# Covering a Strand Edge: A Minibinder Against an Ig-like Domain

The target is a Pesticidal crystal protein Cry22Aa Ig-like domain-containing protein from unclassified Bacteroidota. The binder, a 77-residue bundle of three helices, covers a patch of neighboring strands and the loops beside them. Much of that patch is greasy or aromatic, with a few charged and polar residues at its margin. No bench work was done: structures and outcomes alike are computed.

Target sequence: MKHCFNSFLGCLIVCLMISCNKTEDPSDTIQPFITMKGDNPVWIRVGEAYTEPGAHAWDVNELGDTISISNMLTIDNNVNTDIIGGYRVIYNVKDASGNEAKPVVRNVYVNIF

Starting binder sequence: SIEEYMEKIEKLLDKLMKKAEAEEADENSYSNMVDYYKDQRKMYEKLRSRAEKGEDLEDTRRRLKMILESLEIVEAQ

Structure prediction before any mutation:
């Protein structure tokens, strides 16, 4: 009687603790967001250098404060200033909870004029 | 001549836009040639309007030549 009762009680406590933490923390689902620095689009004359202006990445904590997560920002920059055309520079960020921002795009055009 | 430049630009934009649209369907997310050609077309249409009105014809001819040169370089790339 005592051994069966103790085993049942221990299992119940563990189940309750697991359930409470997973489903009732809405801050785990808040999307971060990205704000670009500088102009969009950018025009570059062929052969001239492209200096990536960068971006800021932001998250919202459980208190509702906006905090910087720019250290987690990734920038995909495949601009080739020797080849005339249009390029997309793509900004992504994923916060510590695994939430991904909507990707942001800078259009860069390389032309002879 | 202005008319010669305009004819060549229209043929190249039609050809290159079709190629870019087909390539975009094949998922090259880092290239934006469709929007590059759309912008070239907008600039061309303004210049065509100037040519039809007889406005600033020397400047219009020079700018049409620059658009044509850009498109010829892109085609050769």
């Amino acid at each position: 009687m005592k051994h069966c009762f103790n085993s049942f009680l221990g299992c119940l406590i563990v189940c309750l603790m697991i359930s409470c933490n997973k489903t009732e923390d809405p801050s785990d689902t808040i999307q971060p967001f990205i704000t670009m620095k500088g102009d969009n689009p950018v025009w570059i004359r062929v052969g001239e250098a492209y200096t990536e202006p960068g971006a800021h990445a932001w998250d919202v904590n459980e208190l509702g404060d906006t905090i910087s997560i720019s250290n987690m920002l990734t920038i995909d920059n495949n601009v080739n200033t020797d080849i005339i055309g249009g390029y997309r520079v793509i900004y992504n960020v994923k916060d510590a909870s695994g939430n991904e921002a909507k990707p942001v795009v800078r259009n860069v055009y390389v032309n002879i004029f | 001549s202005i008319e010669e430049y305009m004819e060549k630009i229209e043929k190249l934009l039609d050809k290159l836009m079709k190629k870019a649209e087909a390539e975009e369907a094949d998922e090259n997310s880092y290239s934006n040639m469709v929007d590059y050609y759309k912008d070239q077309r907008k600039m061309y249409e303004k210049l065509r309007s100037r040519a039809e009105k007889g406005e600033d014809l020397e400047d219009t001819r020079r700018r049409l030549k620059m658009i044509l040169e850009s498109l010829e370089i892109v085609e050769a790339q």

On the target, Ile84, Ile90, Tyr109, Ile112 and Phe113 offer hydrophobic surface, Asp76 and Arg88 bring charge, and Asn107 and Asn111 can hydrogen-bond. The binder meets them with the loop after helix 1 (around residues 28 to 32), helix 2 and helix 3. Each variant below is compared with the incumbent, the best design so far.

## 1. S31D, E69L and I73Y

If S31D, E69L and I73Y were tested together, the variant should come out far behind the incumbent, so the starting design stayed. In the incumbent, the backbone of loop residue Ser31 hydrogen-bonded to target Arg88, while on helix 3 Glu69 only grazed Ile112 and Ile73 rested against Ile84. The variant had no dependable modelled placement, so its new contacts can't be read. Tyrosine is much bulkier than isoleucine and may have crowded Ile84, though the three mutations can't be separated.

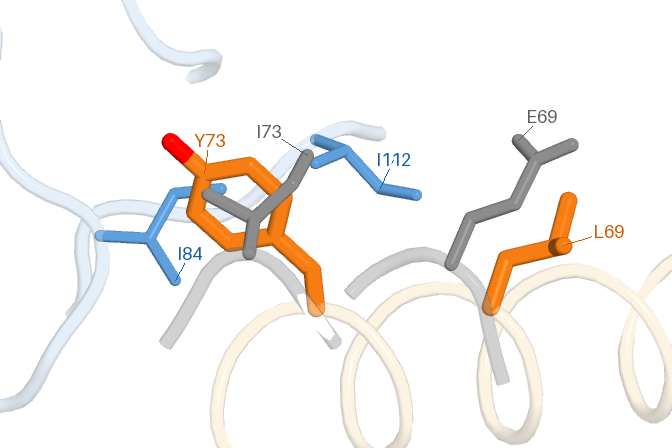
Close-up of I73Y and E69L near target Ile84 and Ile112, with old side chains gray, new ones orange and target residues blue. Dashes in these pictures mark polar contacts in a single prediction; the text follows the consensus of the predictions, so the two can differ.

## 2. N32D, D35V and Q40S

N32D in the loop came with D35V and Q40S on helix 2, and the predicted consequence was much worse binding. The incumbent was kept. Its Asn32 paired backbone to backbone with target Gly86 and hydrogen-bonded to Arg88 and Asn107; Asp35 lay against Tyr109, and Gln40 hydrogen-bonded to Asn111. None of this could be traced reliably in the variant. Serine is shorter than glutamine and may not reach Asn111, but that is only one of three changes.

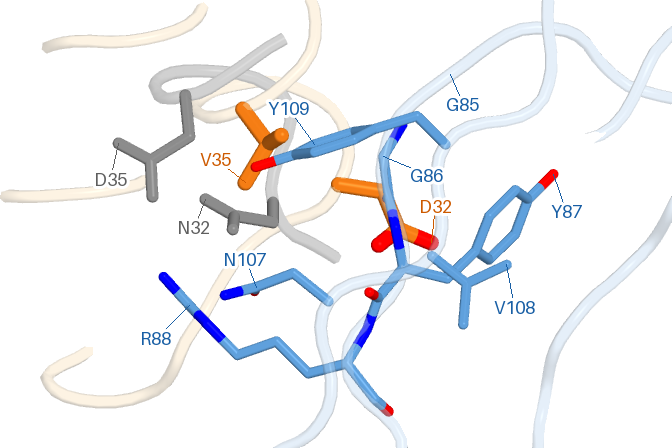
N32D and D35V, laid onto the earlier design's pose, near target residues Gly85 to Arg88 and Asn107 to Tyr109.

## 3. V74A

The likely effect of V74A is that binding gets neither stronger nor weaker, and the incumbent was retained. Val74, on helix 3, touched target Ile84; the smaller alanine made no lasting contact there. Ile73 and Tyr36 also reached Ile84 in the incumbent, which may be why the loss mattered little.

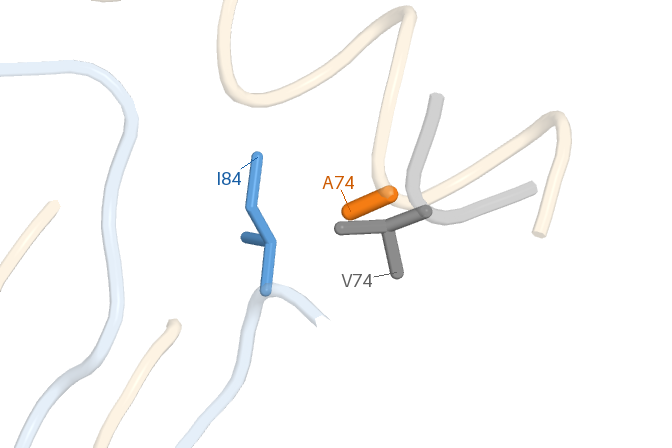
V74A beside target Ile84.

## 4. S29K

If S29K were tested, it should come out ahead of the incumbent. Lys29 was carried forward. Ser29, in the loop, had offered only a backbone hydrogen bond to target Arg88. Lysine gave that up and lay against Ile90 instead, probably through the long carbon chain that serine lacks. Elsewhere, Asp35 gained a backbone hydrogen bond to Tyr109 and Gln40 met Trp43, while Tyr36 let go of Ile84. As a single mutation, S29K accounts for the whole predicted gain.

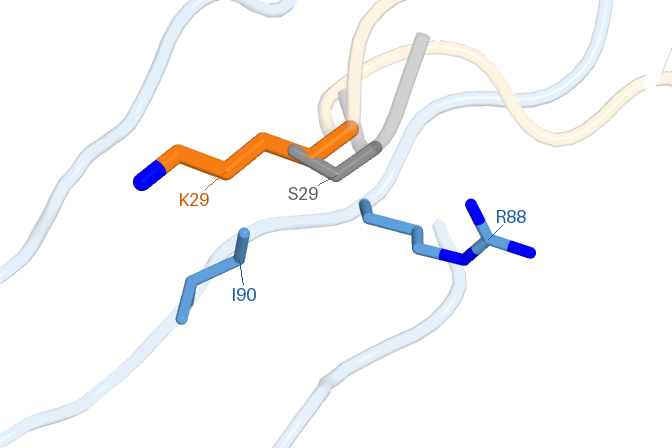
S29K near target Arg88 and Ile90.

## 5. N32Y, Y36I and I73F

This variant combined N32Y, Y36I and I73F, and binding was predicted to worsen severely. The incumbent stood. Its Asn32 held target Gly86, Arg88 and Asn107; Tyr36, on helix 2, covered Gly85, Gly86 and Tyr109 and hydrogen-bonded to Asn111; Ile73 sat on Ile84. The model could not place the variant with confidence. Tyrosine is far larger than asparagine and may not fit so close to the strand at position 32, but the blame can't be assigned to one mutation.

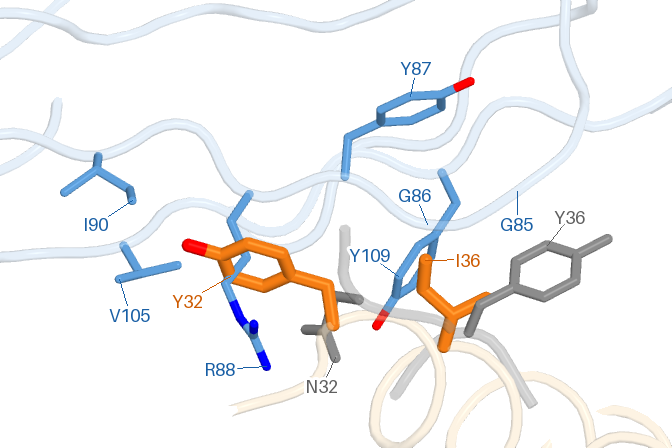
Y36I and N32Y, laid onto the earlier design's pose, near target residues including Gly86, Arg88 and Tyr109.

## 6. S31L, Y36F and I67L

With S31L, Y36F and I67L together, binding is expected to get stronger, and all three mutations were carried forward. Leu31 kept the backbone hydrogen bond to target Arg88 and added contact with Tyr87. Phe36 lost the hydrogen bond to Asn111 yet still covered Gly85, Gly86, Tyr109 and Asn111, and regained Ile84. Leu67, on helix 3, touched Phe113 more lightly than Ile67 had. Glu24 gained a salt bridge with Arg88, while Asp35 and Asp39 lost their contacts with Tyr109. Extra hydrophobic contact at Tyr87 may have helped, but the shares of the three are unknown.

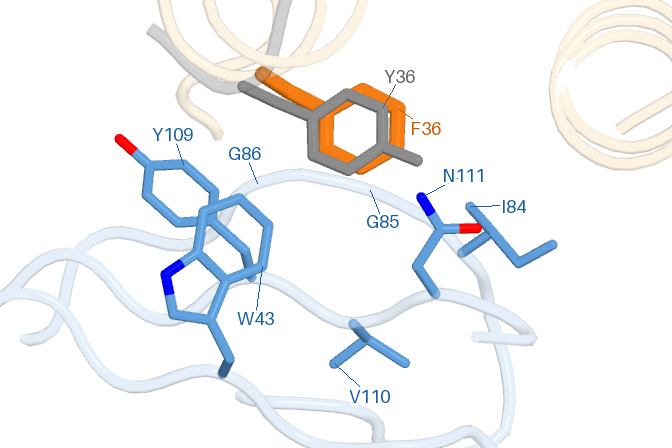
Y36F near target Trp43, Ile84 to Gly86 and Tyr109 to Asn111.

## 7. K29D, D39L and L67A

If K29D, D39L and L67A were tested as a set, the variant should finish far behind the incumbent, which was therefore unchanged. Before the mutations, Lys29 lay along target Ile90, Asp39 on helix 2 met Trp43, and Leu67 brushed Phe113. Afterward no trustworthy arrangement emerged. Aspartate is too short and too polar to replace lysine's carbon chain against Ile90, which may be part of the trouble.

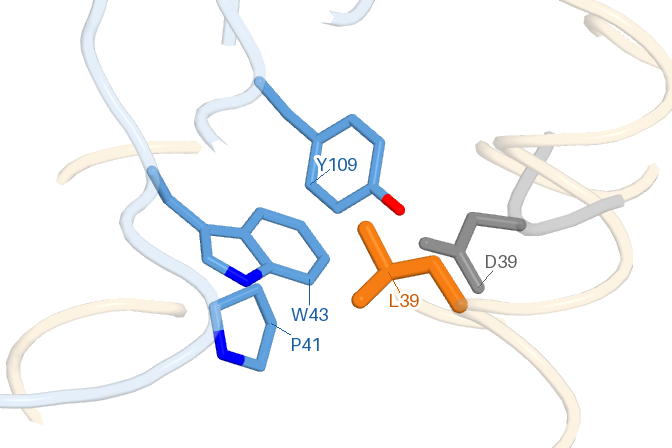
D39L near target Pro41, Trp43 and Tyr109.

## 8. Y30H, D39E and R62E

Y30H, D39E and R62E were made together, and predicted binding held about level. None was adopted. Tyr30, in the loop, had touched target Asp76, Asn78 and Ile90. His30 gave up Ile90 but hydrogen-bonded to Asp76 and Asn78, a plausible exchange for a polar aromatic ring, and kept the backbone pairing with Arg88. Glu39 moved from Trp43 to Tyr109. Residue 62, on helix 3, had no lasting contact before or after.

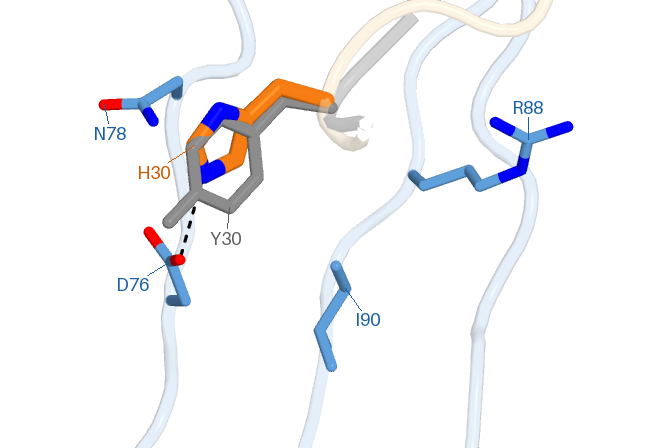
Y30H near target Asp76, Asn78, Arg88 and Ile90.

## 9. N28P

The likely effect of N28P is that binding stays about as strong as before; the incumbent remained. Residue 28, in the loop, touched no target residue steadily in either version. Around it, Lys29 gained a backbone hydrogen bond to target Arg88, while Glu24 lost its salt bridge there and Tyr30 lost contact with Asp76 and Ile90. These shifts may offset one another, but the contacts don't settle it.

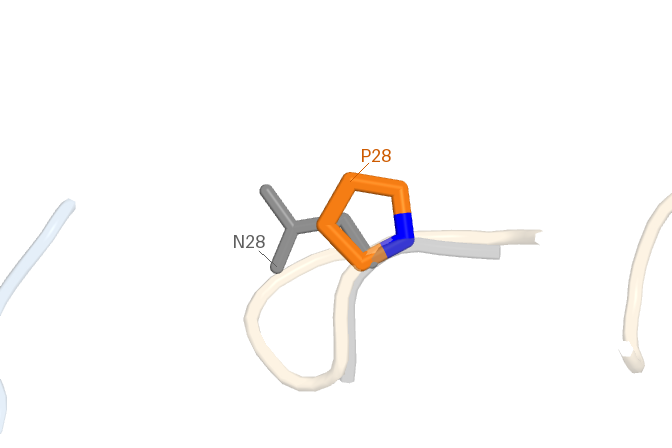
N28P, with no target residue close enough to be drawn.

## 10. Y30I, S70W and I73L

Should Y30I, S70W and I73L be tested together, the variant is predicted to land far behind the incumbent. Nothing was carried forward. Tyr30 had touched target Asp76, Asn78 and Ile90; on helix 3, Ser70 hydrogen-bonded to Asn111 and lay on Ile112, and Ile73 met Ile84. The variant's pose was too uncertain to compare. Tryptophan is vastly larger than serine and may have pushed helix 3 away, though the other two mutations could also have contributed.

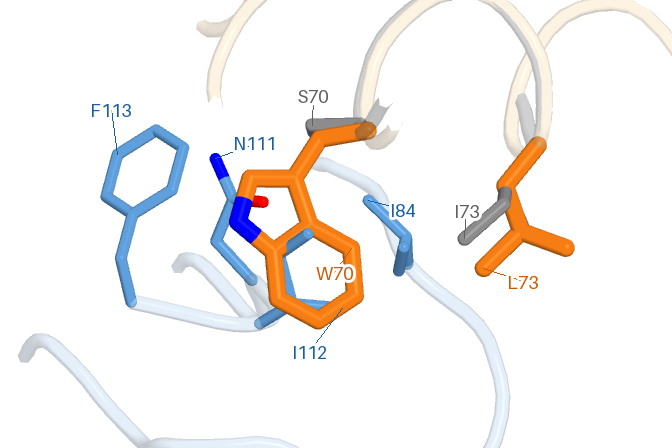
S70W and I73L, laid onto the earlier design's pose, near target Ile84 and Asn111 to Phe113.

## 11. Y30H, D35G and E69L

Here Y30H was joined by D35G and E69L, and binding was predicted to improve. All three were carried forward. His30 touched target Asp76 and Asn78, hydrogen-bonded to Asn78 and kept its backbone pairing with Arg88, again without Ile90. Gly35, like Asp35, only skimmed Tyr109. Leu69 stayed on Ile112, where an oily side chain may suit better than a charged one. Asp39 gained a hydrogen bond to Trp43 and contact with Tyr109, while Met66 left Phe113. The gain belongs to the set, not to any one member.

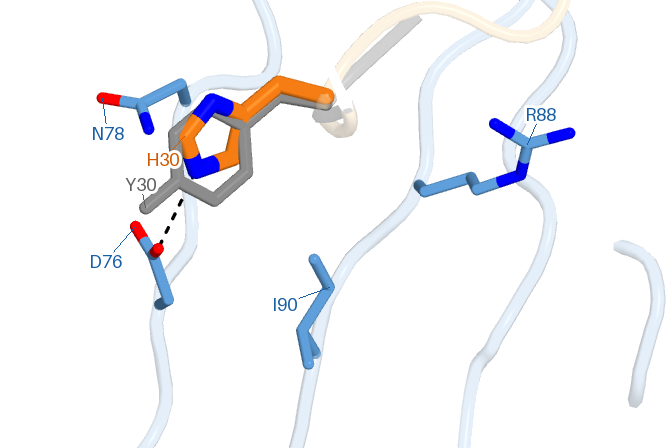
Y30H near target Asp76, Asn78, Arg88 and Ile90.

## 12. N32E, G35N and F36H

The likely effect of N32E, G35N and F36H together is that binding gets much weaker, so the incumbent held its place. Asn32 had anchored the loop to target Gly86, Arg88 and Asn107, Gly35 was near Tyr109, and Phe36 covered Ile84, Gly85, Gly86, Tyr109 and Asn111. The model found no convincing pose for the replacements. Histidine is more polar than phenylalanine and may suit that largely greasy site less well, but the mutations were not separated.

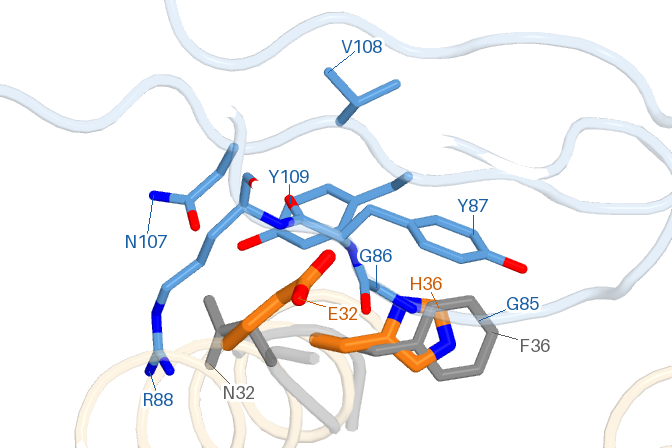
F36H and N32E, laid onto the earlier design's pose, near target residues Gly85 to Arg88 and Asn107 to Tyr109.

## 13. M33Y, Q40V and Q77L

If M33Y, Q40V and Q77L were tested together, they should come out behind the incumbent, which was kept. Tyr33, on helix 2, stayed on target Gly85 and added a hydrogen bond to the backbone of Ile84. Val40 lost Gln40's hydrogen bond to Asn111, and Leu77, at the binder's end, lost Gln77's bond to the backbone of Ile84. Neither new side chain can hydrogen-bond, so the one bond gained may not have covered the two lost.

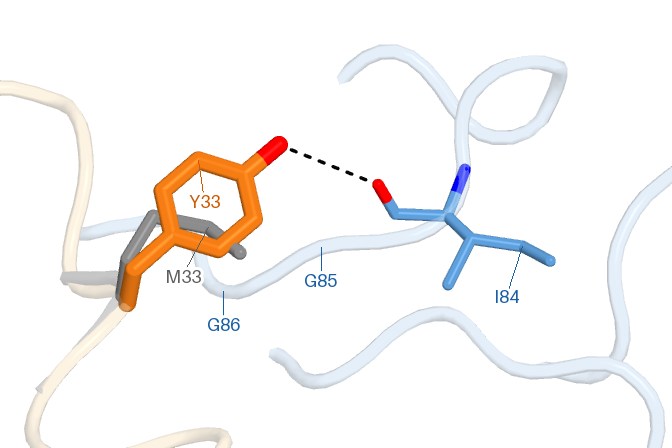
M33Y near target Ile84, Gly85 and Gly86.

## 14. K29R, H30Y and V74T

K29R, H30Y and V74T went in together, and the prediction was far worse binding. The incumbent was left as it was. Arg29 lost target Ile90, and Tyr30 lost Asp76, Asn78 and Arg88. Leu31 slid from Tyr87 to Arg88, and Asn32 lost its backbone pairing with Gly86. Thr74 still touched Ile84, so the visible damage was in the loop. Arginine keeps lysine's charge and Tyr30 had served in earlier incumbents, so simple chemistry doesn't explain the size of the drop.

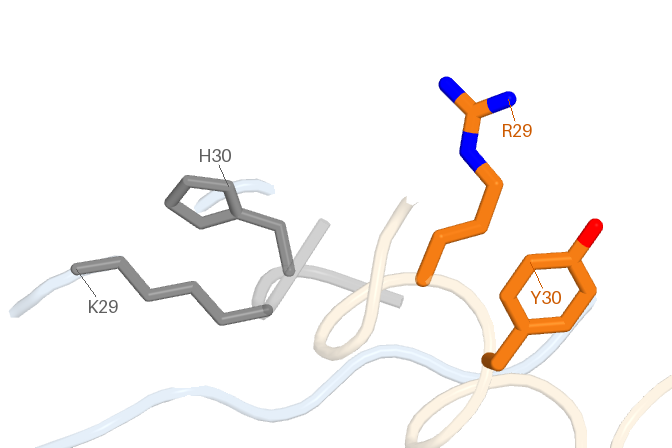
H30Y and K29R, with the old binder laid onto the new pose and no target residue close enough to be drawn.

## 15. E24H

E24H is expected to leave binding neither stronger nor weaker, and it was not adopted. Glu24, on helix 1, had only a faint contact with target Arg88 in this incumbent, and His24 had none that lasted. There was probably little to lose.

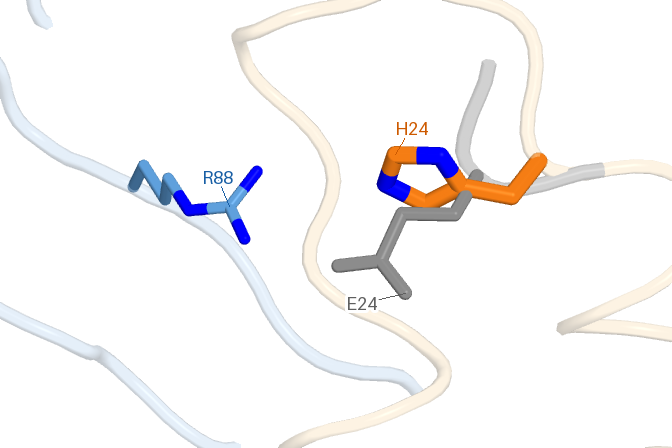
E24H near target Arg88.

## 16. L67F

If L67F were tested, it should come out level with the incumbent, which stayed in place. Both side chains, on helix 3, lay against target Phe113, as might be expected of two hydrophobic residues. Met66 and Ser70 also reached Phe113 in the variant, and Asp39 touched Trp43, yet these additions brought no clear predicted gain.

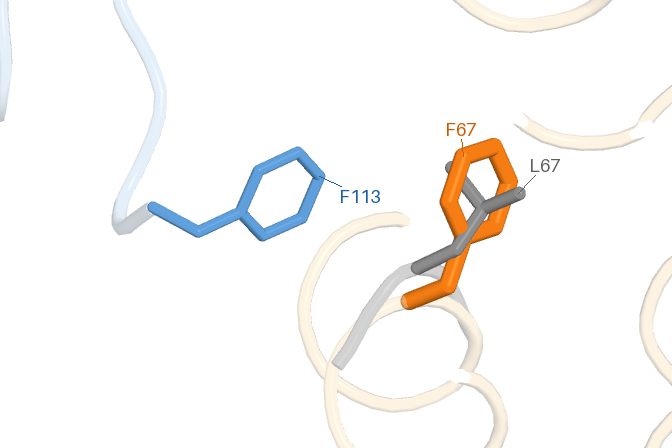
L67F near target Phe113.

## 17. H30E, F36S and D39W

H30E, F36S and D39W were combined, and predicted binding worsened greatly. The incumbent stayed. Glu30 kept its hydrogen bonds to target Asn78 and Arg88 but sat near Asp76, where like charges may repel. Ser36 kept only Tyr109 of Phe36's contacts, and Trp39 lost both Trp43 and Tyr109. Lys29 also left Ile90, and Gln40 lost Asn111. The three effects can't be ranked.

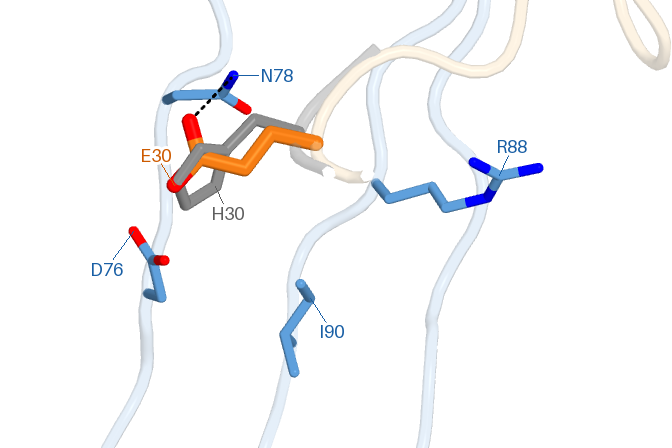
H30E near target Asp76, Asn78, Arg88 and Ile90.

## The resulting design

The best design carries S29K, Y30H, S31L, D35G, Y36F, I67L and E69L, and is predicted to bind far better than the starting one.

Final binder sequence: SIEEYMEKIEKLLDKLMKKAEAEEADENKHLNMVGFYKDQRKMYEKLRSRAEKGEDLEDTRRRLKMLLLSLEIVEAQ

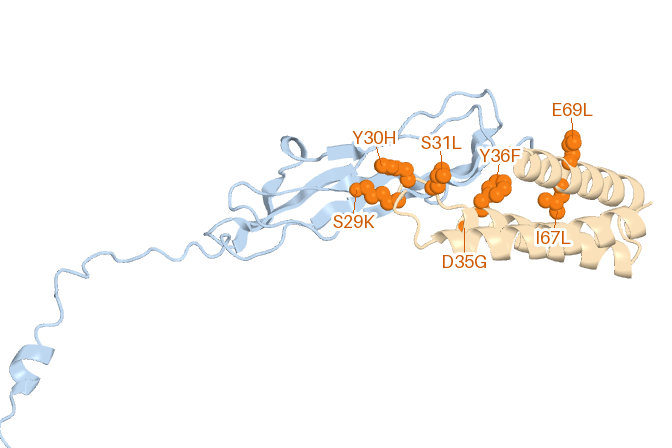
The whole final complex, with the target pale blue, the binder pale orange and the side chains that differ from the start shown as orange spheres.

## What this target wants from a binder

The predictions favor a loop that runs close along target residues 86 to 90. Lysine at 29 has the clearest support, since it was tested alone. Leucine at 31 and histidine at 30 belonged to improved sets, and Asn32 is best left alone: aspartate, tyrosine and glutamate all appeared in variants that fell far behind.

On helix 2, position 36 favors a large aromatic: tyrosine and phenylalanine both served, while isoleucine, histidine and serine appeared only in failing sets. Gln40 is worth keeping for Asn111. Position 39 favors a short acid, with glutamate tolerated.

Helix 3 should stay hydrophobic where it meets Ile84, Ile112 and Phe113. Position 67 accepts leucine or phenylalanine, and 74 tolerates alanine. Keep Ile73 and the small Ser70, since every set that changed them did badly. Avoid an acid at 30 beside Asp76 and oversized side chains at 32 or 70. Most of these warnings come from combined mutations, so they are leads to test one at a time.